A leucine in a loop, set between a strand and a helix rich in aspartate and glutamate, was the landmark of this site on the target, eukaryotic transcription elongation factor 1 homolog.

Target sequence: MGKRKSSSKKPTGSKRPPPLDTVFTCLFCNHEKAVSCKIDEKARIGYLSCKICGQKFSADTNPLDQPIDVYSLWIDACEDVANEQER

The binder was a nanobody (VHH), which started as: EVQLVESGGGVVQPGGSLRLSCAASGFDFERYQMYWYRQAAGIERELIASILGTGYARYVKSVKGRFTISRDNSENTMYLQMNSLRAEDTGLYYCAKRRFVGLLDPSRRPPLQLYWGQGTLVTVSS

Computed backbone of the complex, before any changes:
Amino acid sequence: MGKRKSSSKKPTGSKRPPPLDTVFTCLFCNHEKAVSCKIDEKARIGYLSCKICGQKFSADTNPLDQPIDVYSLWIDACEDVANEQER
Amino acid sequence: EVQLVESGGGVVQPGGSLRLSCAASGFDFERYQMYWYRQAAGIERELIASILGTGYARYVKSVKGRFTISRDNSENTMYLQMNSLRAEDTGLYYCAKRRFVGLLDPSRRPPLQLYWGQGTLVTVSS
Repeated sequence: MGKRKSSSKKPTGSKRPPPLDTVFTCLFCNHEKAVSCKIDEKARIGYLSCKICGQKFSADTNPLDQPIDVYSLWIDACEDVANEQER
Repeated sequence: EVQLVESGGGVVQPGGSLRLSCAASGFDFERYQMYWYRQAAGIERELIASILGTGYARYVKSVKGRFTISRDNSENTMYLQMNSLRAEDTGLYYCAKRRFVGLLDPSRRPPLQLYWGQGTLVTVSS
């Protein structure tokens, strides 16, 4: 159950699972806890934004992706763009 | 250029095991999340497992407990250990890396596109 619930021996109804780490350091402005990541599970879209410098990113996600993976995808996208330009 | 080469496929009996390998080149392998997909005849490729650069692994329900994804970053190689194989596991197995093509405008949402290898065939037959 990677989307909403931690493991549980006894279901408790609609109680929320503990929150995952969804804030990170911005790659562009280096402010800590400035980048928020979230996933719209129904649309399969991950969103990233920096509250300090305004950097934004989104990408299609797969069923195994979590908010930390949106951050990783952002880093990968920046690296792939840099590699394309170095050709 | 990004290259992914799968190997280790073969014919096994139900309950058997295989270990697949994915040799990667053309990118800084340890920085990237990697994936295993499979494709049975007449069906679209399906994601079965993913692994972060740090080695943290995730699995779809149908393979969890039977398959183990791992990576050796010093060898630029990802693995899939497949145990307790079933007939429905038959198919082509692909390793994959996320591709971000056409990002001239980083504010636009890139589609879910992947680099693929040629695949390695796994046949589970009695």

All structures and binding changes described here were predicted by computation, and none was observed experimentally. Numbering runs sequentially along each chain and follows no antibody scheme.

The first design combined Y32->R in CDR1 with L52->R in CDR2, and it came out far ahead in the prediction. The starting nanobody could not be placed reliably, so there were no old contacts to compare. R32 formed salt bridges with target D76, E79 and D80, while R52 paired with target D69 and hydrogen-bonded to Q66. Positive charge probably suited this acidic surface. The pair went forward as the working design.

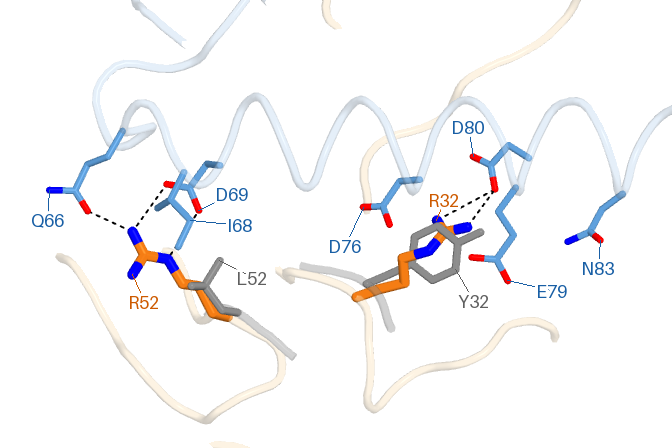
Y32->R and L52->R near target Q66, D69, D76, E79 and D80, with old side chains gray, new ones orange and target residues blue. Throughout, dashed lines are the polar contacts of just the one model drawn; some don't hold up in repeat predictions, and the text doesn't count them.

With S50->V in CDR2 and L112->I in CDR3, predicted affinity was lower. Valine sat more firmly against target L64 than serine had. However, I112 only rested against target D60, where L112 had made a backbone hydrogen bond, and binder P110 lost its own backbone bond to that aspartate. Those losses may have outweighed the extra packing, and neither replacement was kept.

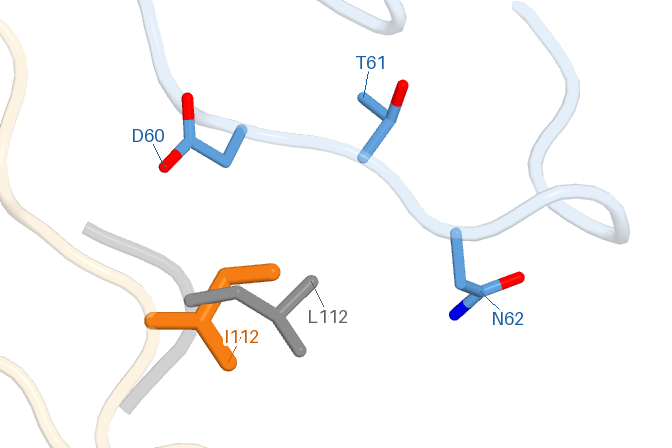
L112->I beside target D60, T61 and N62.

Two CDR3 replacements, L103->V and L114->Y, together outperformed the working design in silico. Position 103 traded a light touch on target Q85 for one on V81. L114 had lacked a steady partner, whereas tyrosine hydrogen-bonded to target N62, a plausible source of the gain. Both were carried forward, although binder Q33 lost a hydrogen bond to target D65.

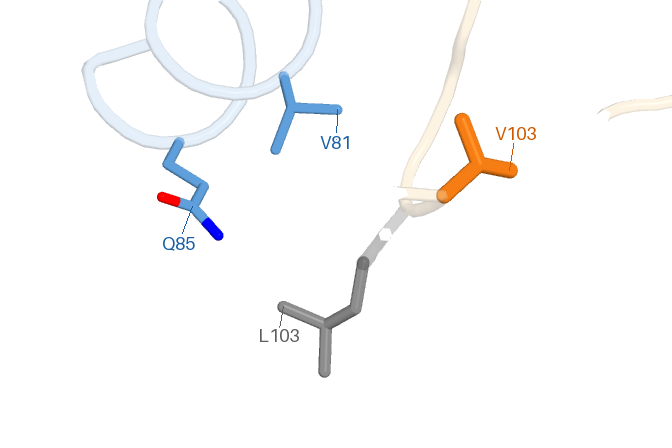
L103->V near target V81 and Q85.

R58->Y in CDR2 with R109->E in CDR3 was predicted to impair binding severely. Tyrosine still lay against target L64 and Q66 but lost arginine's hydrogen bond to the L64 backbone. R109 had stretched across target I45, S58 and A59 to a salt bridge with D60, while glutamate only grazed that area. Binder R52 and F100 lost contacts too. The damage could not be assigned to one replacement, and both were dropped.

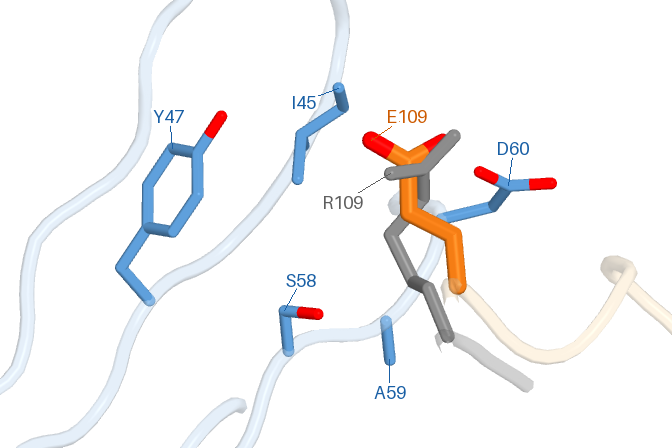
R109->E with target I45, Y47, S58, A59 and D60.

R52->I, tried alone, came out behind in the prediction. The salt bridge to target D69 and the hydrogen bond to Q66 gave way to faint contact with I68 and D69. Binder R58 picked up a salt bridge to target D69, apparently without making up the difference. This argued for a long, charged hydrogen-bond donor at position 52, and the arginine stayed.

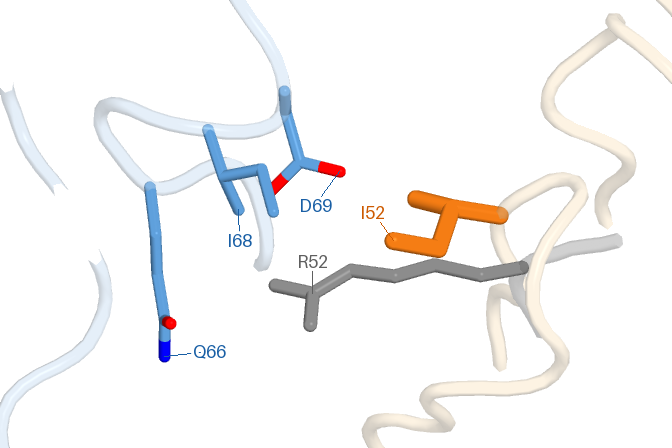
R52->I next to target Q66, I68 and D69.

The next design, L104->W plus R109->L, underperformed by a wide margin in silico. L104 had nestled against target A77, C78 and V81, but tryptophan only brushed V81, perhaps because it was too bulky for that spot. L109 retained contact with target I45, S58 and A59 without the salt bridge to D60. Binder P110 also lost its backbone bond to the target. The working design was unchanged.

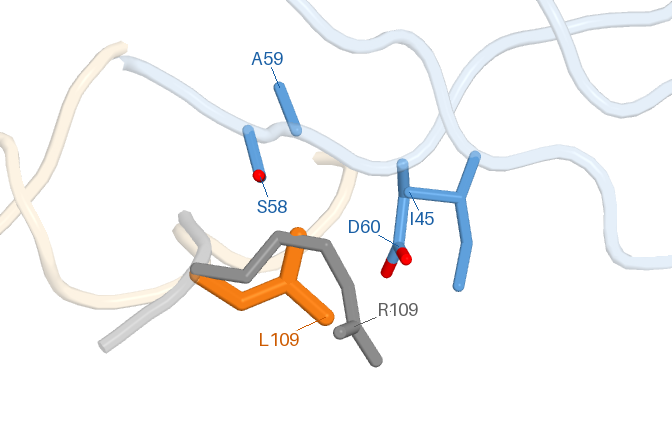
R109->L alongside target I45, S58, A59 and D60.

Pairing S50->R with the CDR3 replacement R98->T was expected to hurt. R50 gained salt bridges to target D65 and D69, where serine had only skimmed L64. T98 hydrogen-bonded to target D76 but gave up arginine's contact with L73 and its bond to the D60 backbone. Binder P110 lost its hold on target A59 and D60 as well. The new salt bridges seemingly could not pay for a loosened CDR3, and the pair was discarded.

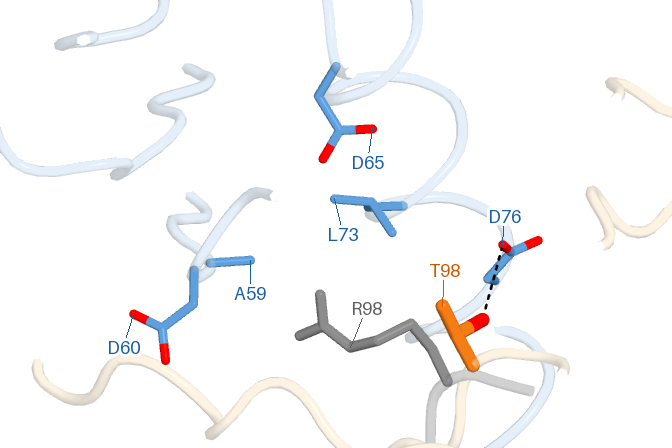
R98->T among target A59, D60, D65, L73 and D76.

Predicted affinity fell with R32->S and Q33->S in CDR1. Position 33 had only marginal contacts before and after. S32, short and uncharged, lost the salt bridges to target D76, E79 and D80, and binder K97 also lost its bridge to target D80. Position 32 therefore looked the likelier cause. Neither serine was retained.

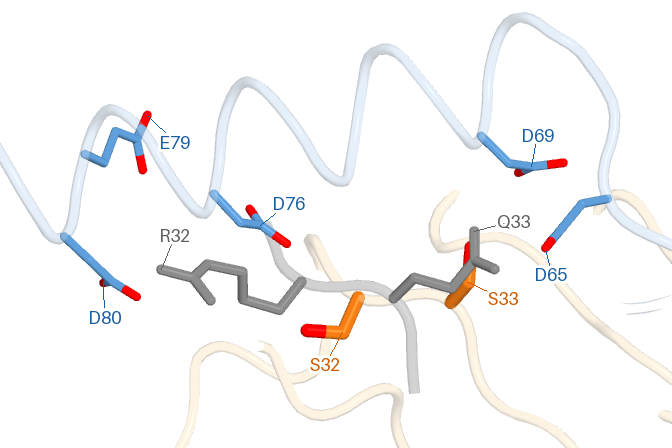
R32->S and Q33->S with target D65, D69, D76, E79 and D80.

A design carrying F100->Y and Y114->Q, both in CDR3, underperformed in silico. F100 had covered target L73, D76, A77 and D80, while tyrosine kept only A77 and D80, possibly because its hydroxyl shifted the ring. Q114 did not reproduce the hydrogen bond to target N62. The binder's K97 salt bridge and P110 backbone bond also disappeared. Either replacement could have been responsible, and both were left behind.

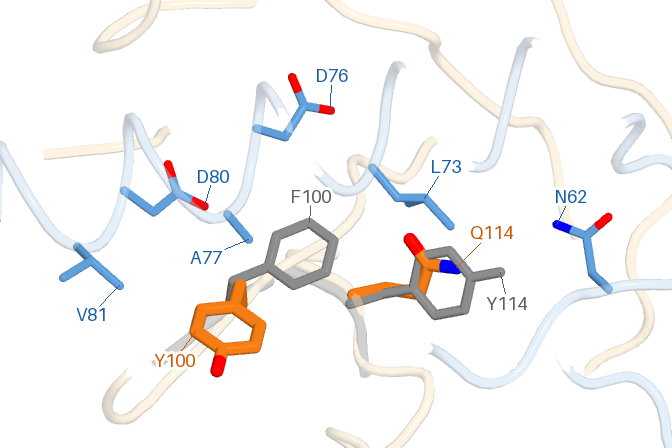
F100->Y and Y114->Q near target N62, L73, D76, A77 and D80.

The single CDR3 replacement P110->I was predicted to improve binding. Proline had contacted target A59 and shared a backbone hydrogen bond with D60. Isoleucine kept both, and added contact with target F57 and a backbone bond to S58. Proline has no amide hydrogen to donate, so replacing it probably let the loop pair more fully with the target strand. On the target helix, binder V103 gained contacts as L104 lost some. I110 joined the working design.

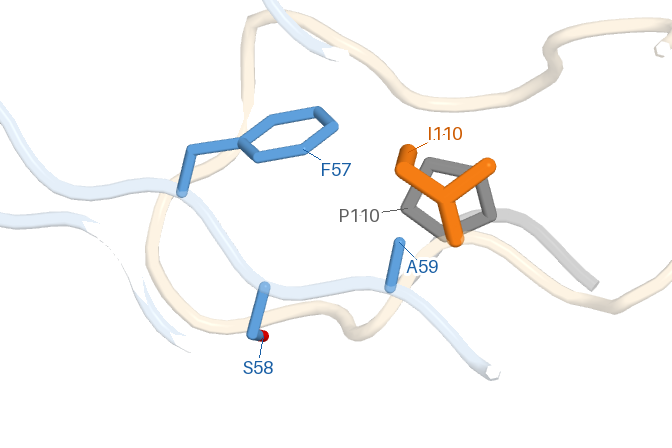
P110->I beside target F57, S58 and A59.

R32->Y with V103->L, restoring two starting residues, came out behind in the prediction. Tyrosine leaned on target D76 and hydrogen-bonded to D80 but could not form arginine's salt bridges. L103 only just reached target V81, whereas valine had by now settled against A77, C78 and V81. Both changes plausibly weakened the hold on the helix, so R32 and V103 remained.

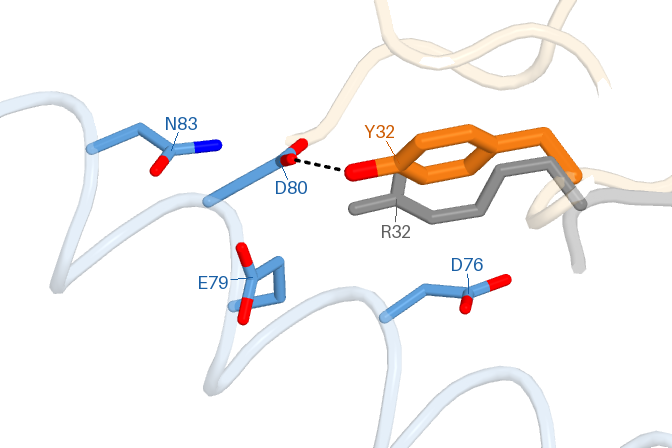
R32->Y near target D76, E79, D80 and N83.

Combining R58->F and L112->R gave lower predicted affinity. Like tyrosine earlier, phenylalanine preserved contact with target L64 and Q66 but lost the bond to the L64 backbone, and binder R52 again lost its bond to target Q66. R112 exchanged leucine's backbone bond to target D60 for a bond to the T61 backbone and contact with N62. An aromatic ring seemed an incomplete substitute at position 58, though it was never tested alone. This design was set aside.

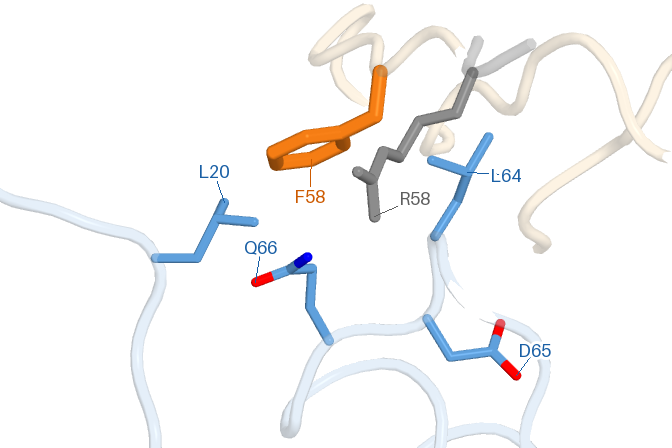
R58->F with target L20, L64, D65 and Q66.

Q33->N left predicted affinity about the same. Asparagine hydrogen-bonded to target D69, where glutamine had only hovered near D65 and D69, and binder S50 and L104 gained a little packing. These added contacts did not explain the flat result. The working design kept Q33.

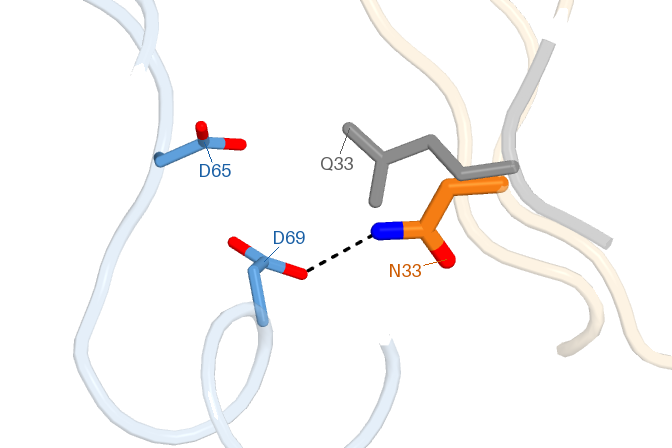
Q33->N next to target D65 and D69.

R32->F together with Y59->R in CDR2 was expected to hurt badly. Phenylalanine lay against target D76 and E79 with none of the salt bridges, while position 59 merely grazed target L64 either way. Putting a nonpolar ring against carboxylates was the likelier problem, although a cost from R59 could not be excluded. Neither was adopted.

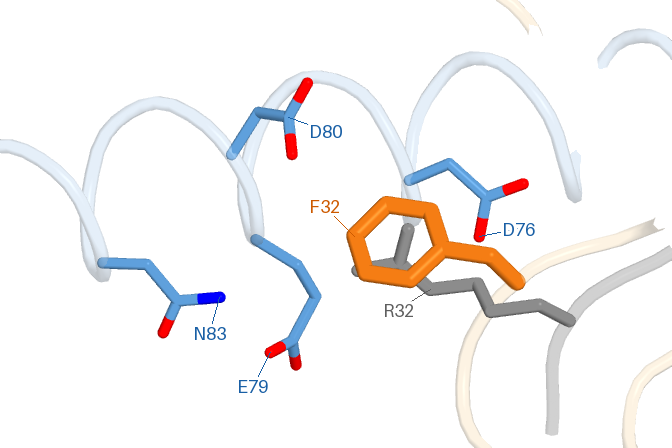
R32->F beside target D76, E79, D80 and N83.

Y35->F in CDR1 with R109->E came out roughly level in the prediction. Position 35 remained peripheral, in slight contact with target N62. This time E109 stayed against target I45, S58 and A59, although the salt bridge to D60 became a close approach of like charges. That bridge thus appeared dispensable in this background, which cautioned against blaming the earlier large losses on the charge at 109 alone. The working design stood.

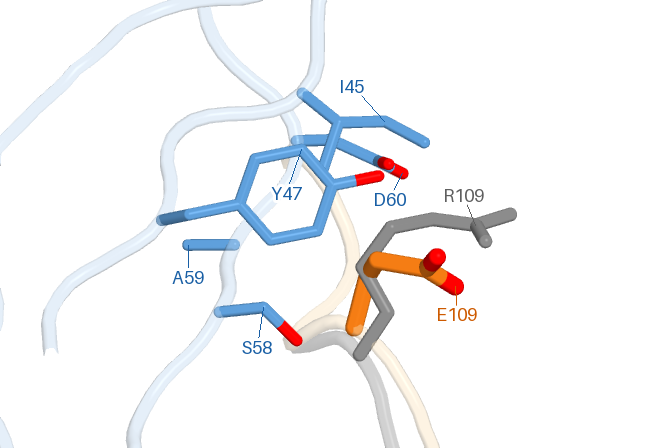
R109->E near target I45, Y47, S58, A59 and D60.

I110->V plus Y114->L made little difference in silico. Valine matched isoleucine's contacts with target F57 and A59 and its backbone bonds to S58 and D60, as might be expected of another beta-branched residue. L114 lost the hydrogen bond to target N62, suggesting that it was not essential here, and binder L104 regained helix contacts as V103 shed some. I110 and Y114 were retained.

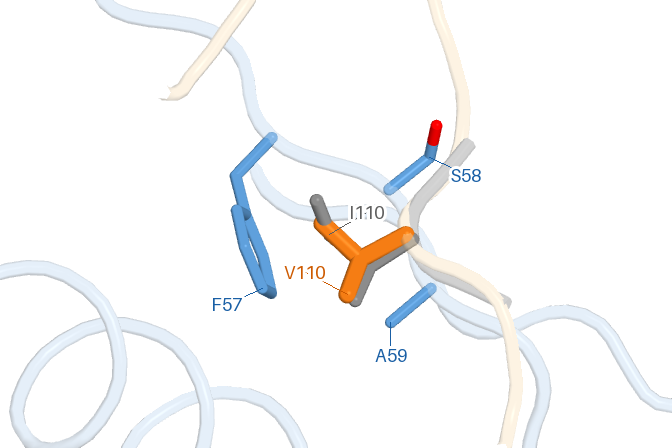
I110->V alongside target F57, S58 and A59.

The best design overall carried Y32->R, L52->R, L103->V, P110->I and L114->Y. It came out far ahead of the start in the prediction, with a confidently modelled interface.

Final sequence: EVQLVESGGGVVQPGGSLRLSCAASGFDFERRQMYWYRQAAGIERELIASIRGTGYARYVKSVKGRFTISRDNSENTMYLQMNSLRAEDTGLYYCAKRRFVGVLDPSRRIPLQYYWGQGTLVTVSS

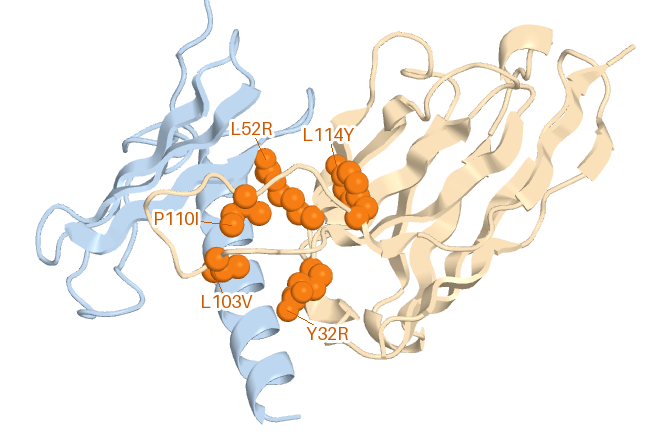
The whole final complex, with the target pale blue, the binder pale orange and side chains that differ from the start as orange spheres.

The predictions favored well-placed positive charge against the target's acidic helix. Binder R32 faced target D76, E79 and D80, with support from binder K97, while R52 engaged target D69 and Q66. Nonpolar side chains covered the adjoining helix surface, with the binder's F100 ring on target L73 and A77, compact V103 on target A77, C78 and V81, and L104 on target V81.

Along the target strand, the predictions favored backbone pairing with S58 and D60, supplied by isoleucine or valine at binder position 110 and backed by hydrogen bonds from R98 and L112. The target's loop leucine, L64, was held by the binder's framework residues L47 and V60 and by R58, which offered both packing and a hydrogen bond. There seemed to be more latitude at binder positions 33 and 35 and, once proline had left 110, at 109 and 114.

The changes to avoid, by these predictions, were neutral residues at binder positions 32 and 52 and proline at 110. On weaker evidence from paired replacements, so were aromatics at 58, tryptophan at 104, and anything that cost CDR3 its backbone bonds to target D60, even when it added contacts elsewhere.